The binder covered a surface of the phosphohistidine phosphatase SixA from Alteromonadaceae that is formed mostly by loops and a helix, where an exposed hydrophobic patch lies beside an arginine-rich pocket. All structures and outcomes described here were computed, and none rests on a binding measurement.

Target sequence: MLFIMRHGEAEPPRFDDKSRQLTDNGRKQVTLAAQWLIDTYCDNRTIDLALVSPYRRTRQSFDMLSLDIAFNAMEISEDITPDGDPELVSDYLAARISSAQAKGKPIQRLMLVSHMPLVSYLVDTLSDAYTTSLFATASVAVIRYSVADGKGSLQAHYQGR

Starting sequence of the 63-residue minibinder: MSDAEVRRTRALVRALAVEGTRAAEQVMHAIYIQLSYKEKAGEISPLERELKAELERILAPNR

Modelled complex:
Amino acid sequence: MLFIMRHGEAEPPRFDDKSRQLTDNGRKQVTLAAQWLIDTYCDNRTIDLALVSPYRRTRQSFDMLSLDIAFNAMEISEDITPDGDPELVSDYLAARISSAQAKGKPIQRLMLVSHMPLVSYLVDTLSDAYTTSLFATASVAVIRYSVADGKGSLQAHYQGR
Amino acid sequence: MSDAEVRRTRALVRALAVEGTRAAEQVMHAIYIQLSYKEKAGEISPLERELKAELERILAPNR
């Protein structure tokens, strides 16, 4: 199961974009998204791996998620910044999941914490969606992903509130 | 898009940027994504590339 999340609402633009932080509303959005995940696709409150963009707002979104969800591992990924290449990310996901399975430690739940527009491209690349999925802040797309097929089926798209 | 359609779309984008709502942001992202697919396919016109660049600047706070 893949979870693709856009970070929560962030501060207005400033010179140092990478350091822009979540607003109080952004933190609330992420808490609500975590609860939605627990109620629907993450009932054991555990995710095996998170890939998190190095930007402050995506790292803070991960920190908020981790208050309610246990993450077995987390990696900072330079590939999932706003201008990331969805095909490169898809290739990495296939390799990472296959390697874990070969080692006898399969990844059942994997989350990406990333940005628009990349998250929309990732849904298009990794699933059978016929329409471009748009992400409000703290939105989560849920994909039942198969490495064998190189694609998945879009199960749900929670829009951040 | 024809050049006339691009100019109309650019005017719409500027109005949406002033509006500043969540719905306006989503419309602007949809336009940006369409232009990005055109660029990948090698079908983007010079005016469309300028509009894409303008959208990048407008949407930077929303990335």
């Amino acid at each position: 199961m893949l979870f693709i999340m856009r970070h929560g609402e962030a501060e207005p633009p400033r010179f140092d974009d990478k350091s822009r932080q979540l607003t109080d509303n952004g933190r609330k959005q992420v808490t609500l998204a975590a609860q939605w995940l627990i109620d629907t696709y993450c009932d054991n409150r555990t995710i095996d791996l998170a890939l998190v963009s190095p930007y402050r707002r995506t790292r803070q979104s991960f920190d908020m998620l981790s208050l309610d969800i246990a993450f077995n591992a987390m990696e900072i990924s330079e590939d999932i910044t706003p201008d990331g290449d969805p095909e490169l990310v898809s290739d990495y996901l296939a390799a990472r999941i296959s390697s874990a399975q070969a080692k006898g430690k399969p990844i059942q739940r994997l989350m990406l914490v990333s940005h628009m527009p990349l998250v929309s491209y990732l849904v298009d690349t990794l699933s059978d969606a016929y329409t471009t999925s748009l992400f409000a802040t703290a939105s989560v797309a849920v994909i039942r992903y198969s490495v064998a097929d190189g694609k998945g089926s879009l199960q749900a798209h929670y829009q951040g509130r | 898009m024809s050049d006339a359609e691009v100019r109309r779309t650019r005017a719409l984008v500027r109005a949406l940027a002033v509006e500043g709502t969540r719905a306006a942001e989503q419309v602007m992202h949809a336009i940006y994504i369409q232009l990005s697919y055109k660029e990948k396919a090698g079908e983007i016109s010079p005016l469309e590339r300028e509009l894409k660049a303008e959208l990048e600047r407008i949407l930077a706070p929303n990335r």

The binder's second helix lay across target M116, P117, Y121 and L134, while its C-terminal loop reached target R6, H7, R20 and R57. Each step was compared with the parent sequence, meaning the best design up to that point. Residues belong to the binder unless marked as the target's.

Step 1 introduced Q26L in the second helix and was predicted to boost binding greatly. Glutamine had only grazed target L134, F135, A136 and Q159, whereas leucine packed against target L134 and F135. A nonpolar side chain probably suited this hydrophobic loop better than an amide. Although R63 lost its contact with target M116, the variant became the parent sequence.

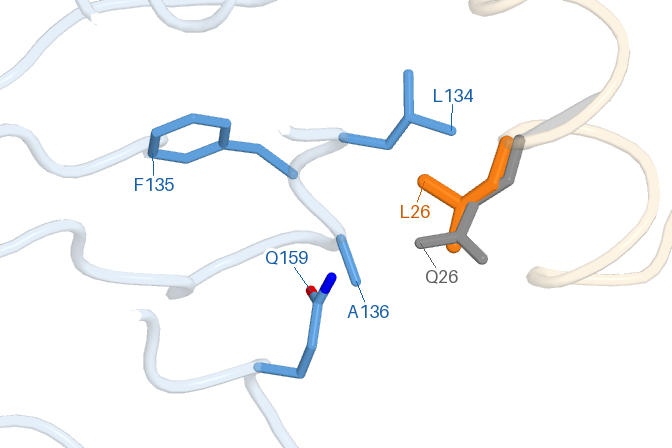
Q26L is shown near target L134, F135, A136 and Q159, with the old side chain in gray, the new one in orange and target residues in blue. These views use one predicted model apiece and draw its polar contacts as dashes; the text follows the consensus of the predictions, so the two can differ.

In step 2, I33Q gave a far poorer predicted binder and was discarded. Further along the same helix, isoleucine had rested against target Y121 and T132; with glutamine, the binder could not be placed reliably. Burying a polar amide against the tyrosine ring was plausibly costly.

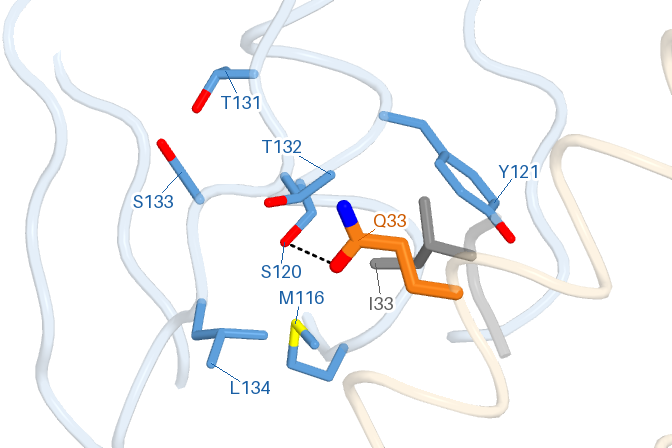
I33Q is shown with target residues including M116, Y121, T132 and L134.

L26V, in step 3, was expected to reduce affinity sharply. Valine kept the contact with target L134 but not with F135, suggesting that this shorter, β-branched side chain filled the site less well. R22 also exchanged a hydrogen bond to the backbone of target G160 for a salt bridge with target E9. Leucine was retained.

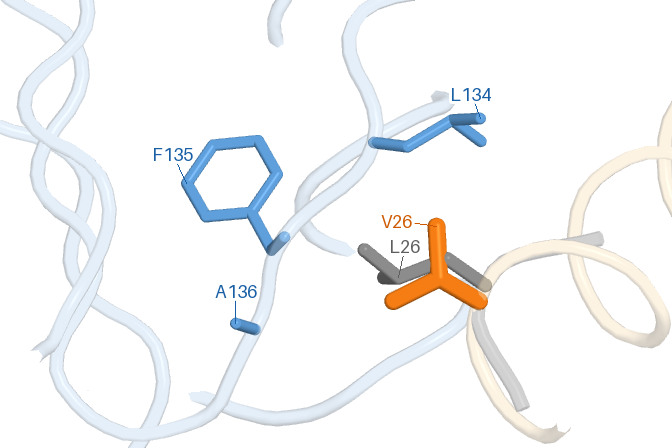
L26V is shown beside target L134, F135 and A136.

Step 4 combined L26M with N62I, and the predicted effect was negative, so neither was kept. Methionine, like valine, touched target L134 without engaging F135. In the terminal loop, residue 62 preserved its backbone hydrogen bond to target R6. The lost packing pointed to position 26, although the mutations were not separated.

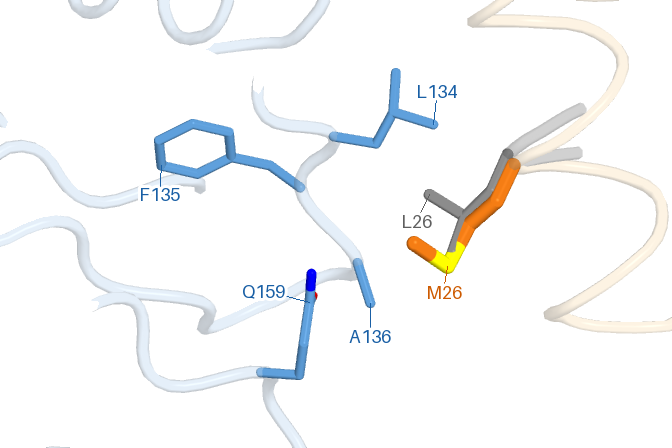
L26M is shown beside target L134, F135, A136 and Q159.

Step 5 paired L26M with I33W and was predicted to diminish binding greatly. No dependable bound arrangement emerged, and the pair was dropped. Tryptophan may have been too large for the space that isoleucine occupied against target Y121 and T132, and replacing leucine may have added to the cost.

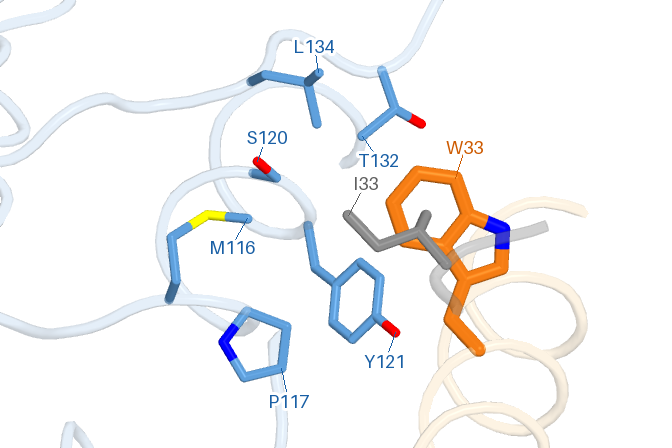
I33W is shown with target residues including P117, Y121, T132 and L134.

With H29I and N62V, step 6 produced a much poorer predicted binder, which was set aside. H29 had leaned on target M116 from the second helix, and the N62 backbone had bonded to target R6. The variant's placement was too uncertain to reveal new contacts, so loss of the flat histidine ring remained only one possible cause.

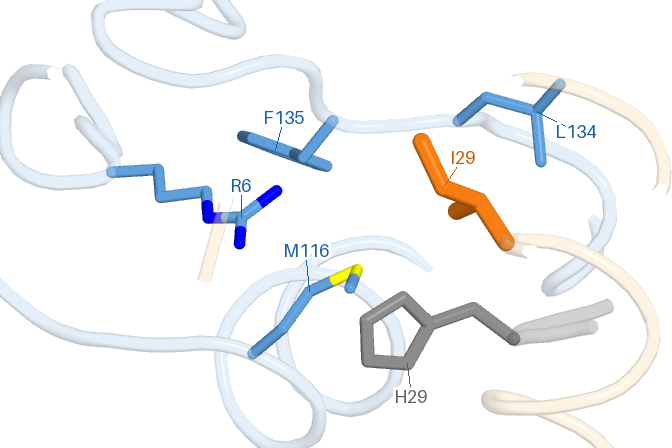
H29I is shown with target R6, M116, L134 and F135.

In step 7, R22E and H29W together were expected to enhance affinity. Residue 22, early in the second helix, stayed against target A136 but traded hydrogen bonds to the backbone of target G160 and R161 for bonds to the backbone and side chain of target T137. Tryptophan kept histidine's contact with target M116 and extended to P117, its broad ring presumably covering more nonpolar surface. Either mutation could have supplied the gain, and both entered the parent sequence.

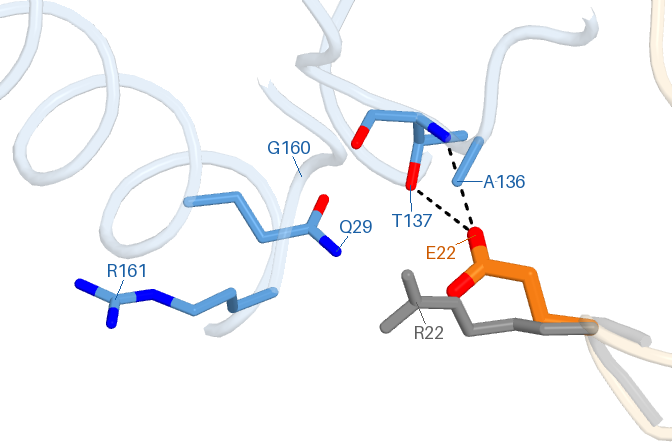
R22E is shown with target residues including A136, T137, G160 and R161.

Step 8 tested A30R with R63V, and the predicted effect was roughly neutral. Arginine packed against target L134 as alanine had. At the C terminus, valine preserved the backbone hydrogen bonds to target H7 and R57 and the contact with target P82. Such bonds need no particular side chain, which may explain the tolerance. The parent sequence stayed unchanged.

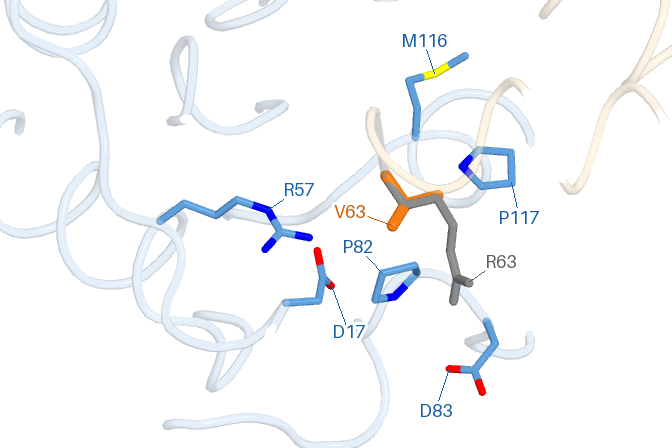
R63V is shown with target residues including R57, P82 and D83.

W29M and A30Y, in step 9, were predicted to diminish binding strongly and were not adopted. Methionine reached target M116 but no longer P117, while tyrosine added target T132 to the existing L134 contact. Y32 lost its packing against target P117, I33 gained it, and Q34 formed a hydrogen bond to target T132. The helix may have shifted, with the new contacts failing to make up for the lost aromatic packing.

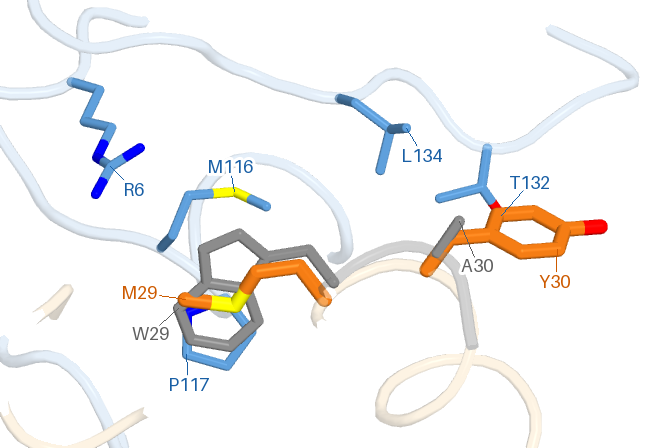
W29M and A30Y are shown with target R6, M116, P117, T132 and L134.

Step 10 introduced Y37V and P61W, giving a far poorer predicted binder. From the second helix, Y37 had packed against target Y121 and hydrogen-bonded to target D124, whereas valine made no lasting contact. In the terminal loop, tryptophan kept proline's contact with target P13 and backbone bond to target R20, and added packing against target R14, D17 and R20. This apparently could not offset the missing tyrosine, and both mutations were discarded.

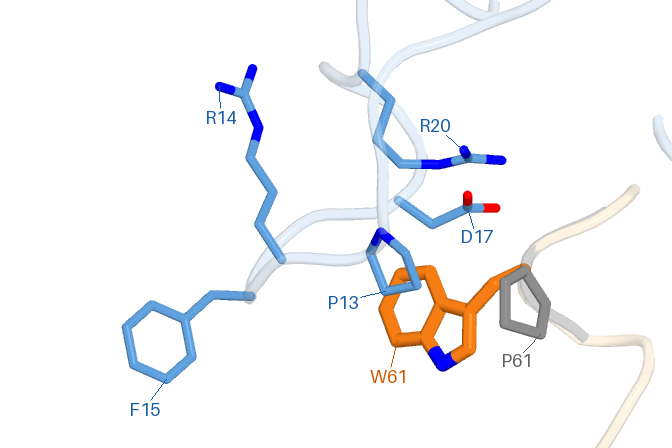
P61W is shown with target P13, R14, F15, D17 and R20.

When step 11 combined Y37V with N62E, the predicted effect was strongly negative. Valine again failed to engage the target, and S36 lost its hydrogen bond to target Y121. Glutamate kept the backbone bond to target R6 without adding a salt bridge. The pair was rejected, with the mutation shared with step 10 the likelier cause.

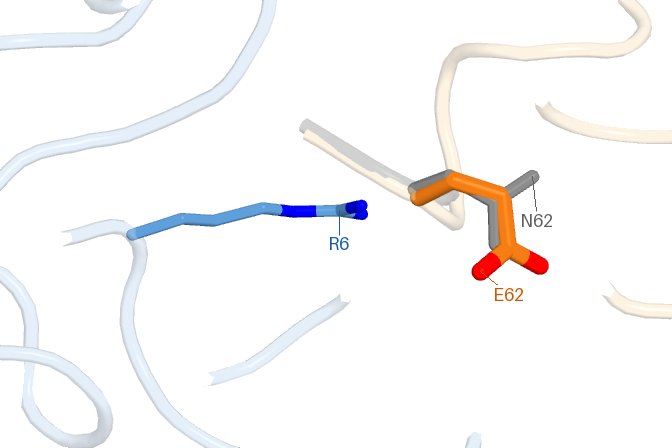
N62E is shown beside target R6.

Step 12, comprising L26V and Y37K, was expected to reduce affinity greatly and was not carried forward. In the parent sequence, L26 now lay against target L134 and A136, and Y37 still engaged target Y121 and D124. The variant had no well-defined position on the target. Lysine could in principle pair with the aspartate, but it lacks a ring, and L26V had already been unfavorable alone.

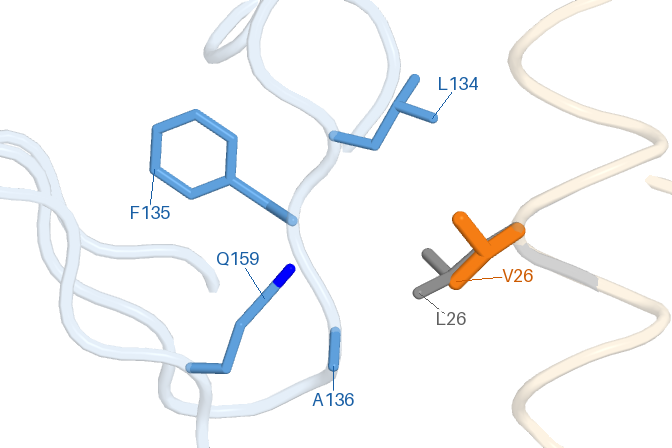
L26V is shown near target L134, F135, A136 and Q159, with the variant superimposed on the earlier design's pose.

In step 13, I33A and Y37R made a much poorer predicted binder, and the parent sequence was kept. Both mutations replaced side chains that had packed against target Y121, and the complex could no longer be modelled with confidence. Alanine probably left a gap, and flexible arginine may have been a weak substitute for the tyrosine ring.

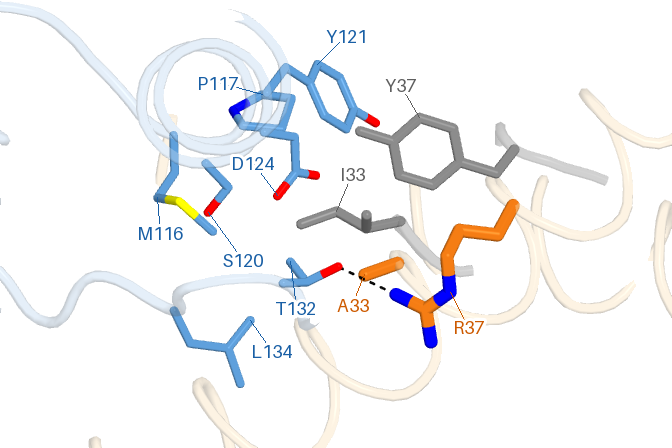
I33A and Y37R are shown with target residues including Y121, D124 and T132.

Step 14 placed R7E and R8A in the first helix and was predicted to boost binding. Neither position had a persistent target contact before or after, although R63 gained a salt bridge with target D83. Removing positive charge might have eased the approach to the target's arginines, but local contacts did not explain the result. Both mutations joined the parent sequence.

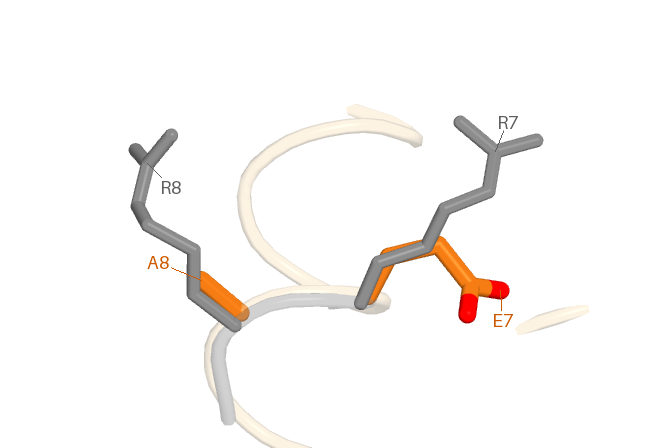
R7E and R8A are shown, with no target residue near enough to be drawn.

For W29Y and A30M, in step 15, the predicted effect was strongly negative, and neither was retained. Tyrosine still met target M116 and P117, methionine still met target L134, and the R63 backbone gained a hydrogen bond to target H7. The contacts therefore offered no clear reason for the loss, though the smaller ring may have covered the patch less fully.

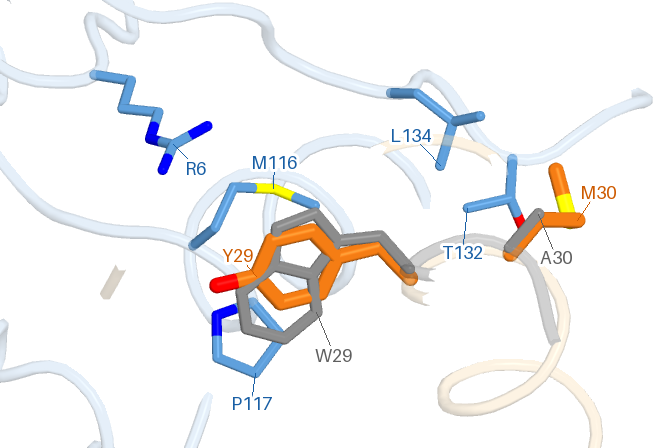
W29Y and A30M are shown with target R6, M116, P117, T132 and L134.

Q34R and N62Y, in step 16, left predicted binding about the same and were not taken up. Residue 34, in the second helix, held no stable target contact with either side chain. Residue 62 again bonded to target R6 through its backbone, consistent with a minor role for its side chain.

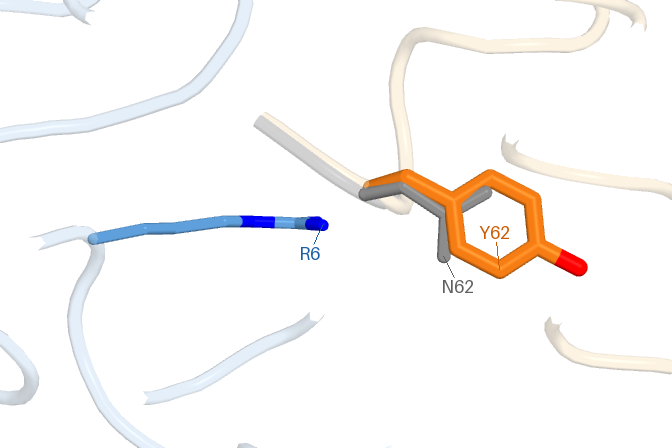
N62Y is shown beside target R6.

Step 17 joined E25Q with Y37H and was expected to reduce affinity markedly. Neutral glutamine lost the salt bridge that E25 had made from the second helix to target R6. Histidine only brushed target Y121, D124 and T132, apparently too short to reproduce tyrosine's packing and hydrogen bond. R63 gained a backbone bond to target H7, but either loss could have outweighed it, and the pair was dropped.

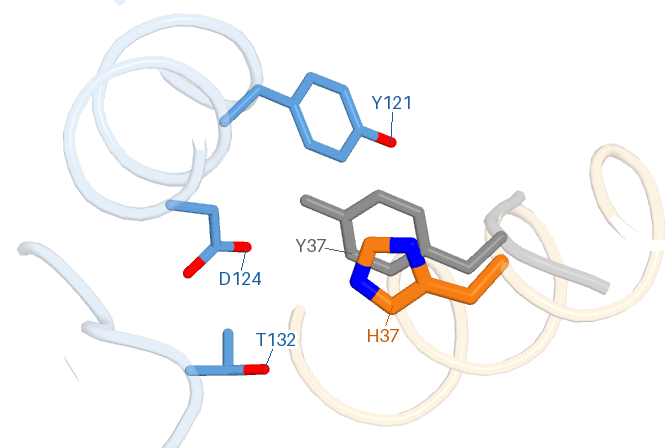
Y37H is shown with target Y121, D124 and T132.

In step 18, E22F yielded a poorer predicted binder. Glutamate in the parent sequence no longer bonded steadily to target T137 but still packed against target A136. Phenylalanine did likewise, while L26 lost its own contact with that alanine. The ring may have crowded the neighboring leucine, and glutamate was retained.

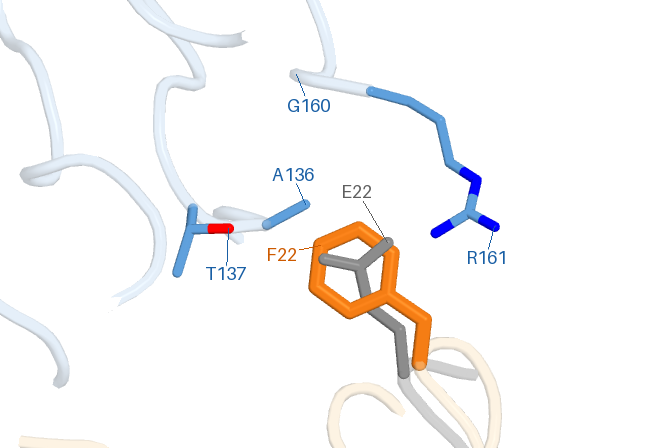
E22F is shown with target A136, T137, G160 and R161.

The best design overall came from step 14. It carried R7E, R8A, R22E, Q26L and H29W, had a confidently modelled interface, and was a far better predicted binder than the starting design.

Final sequence: MSDAEVEATRALVRALAVEGTEAAELVMWAIYIQLSYKEKAGEISPLERELKAELERILAPNR

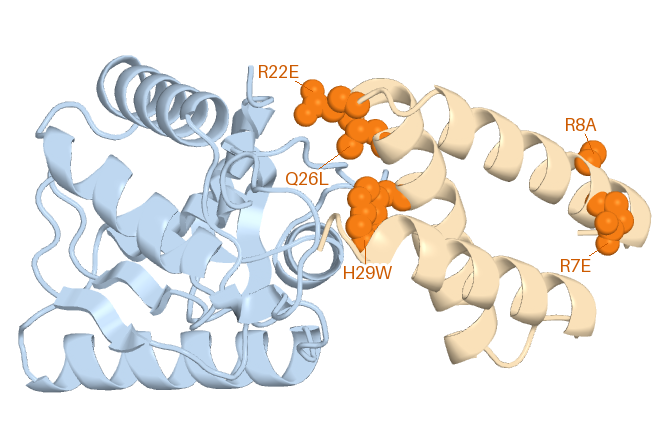
The whole final complex is shown with the target in pale blue, the binder in pale orange and side chains that differ from the start as orange spheres.

The predictions favored a helix presenting closely fitted hydrophobic side chains to this target: leucine at 26 against target L134 and its neighbors, tryptophan at 29 over target M116 and P117, isoleucine at 33 against target Y121 and T132, and tyrosine at 37 reaching target Y121 and D124. Single mutations supported the choices at 26 and 33, whereas those at 29 and 37 rested on paired changes. Around this core, the preferred design kept E25 paired with target R6, Y32 against target P117 and S36 bonded to target Y121, along with glutamate at 22 and a less positive first helix. The terminal loop bonded largely through its backbone, and positions 62 and 63 appeared more tolerant. The predictions argued against valine at 26, glutamine at 26 or 33 and phenylalanine at 22, and against every variant that replaced W29, I33 or Y37, even when it gained contacts elsewhere.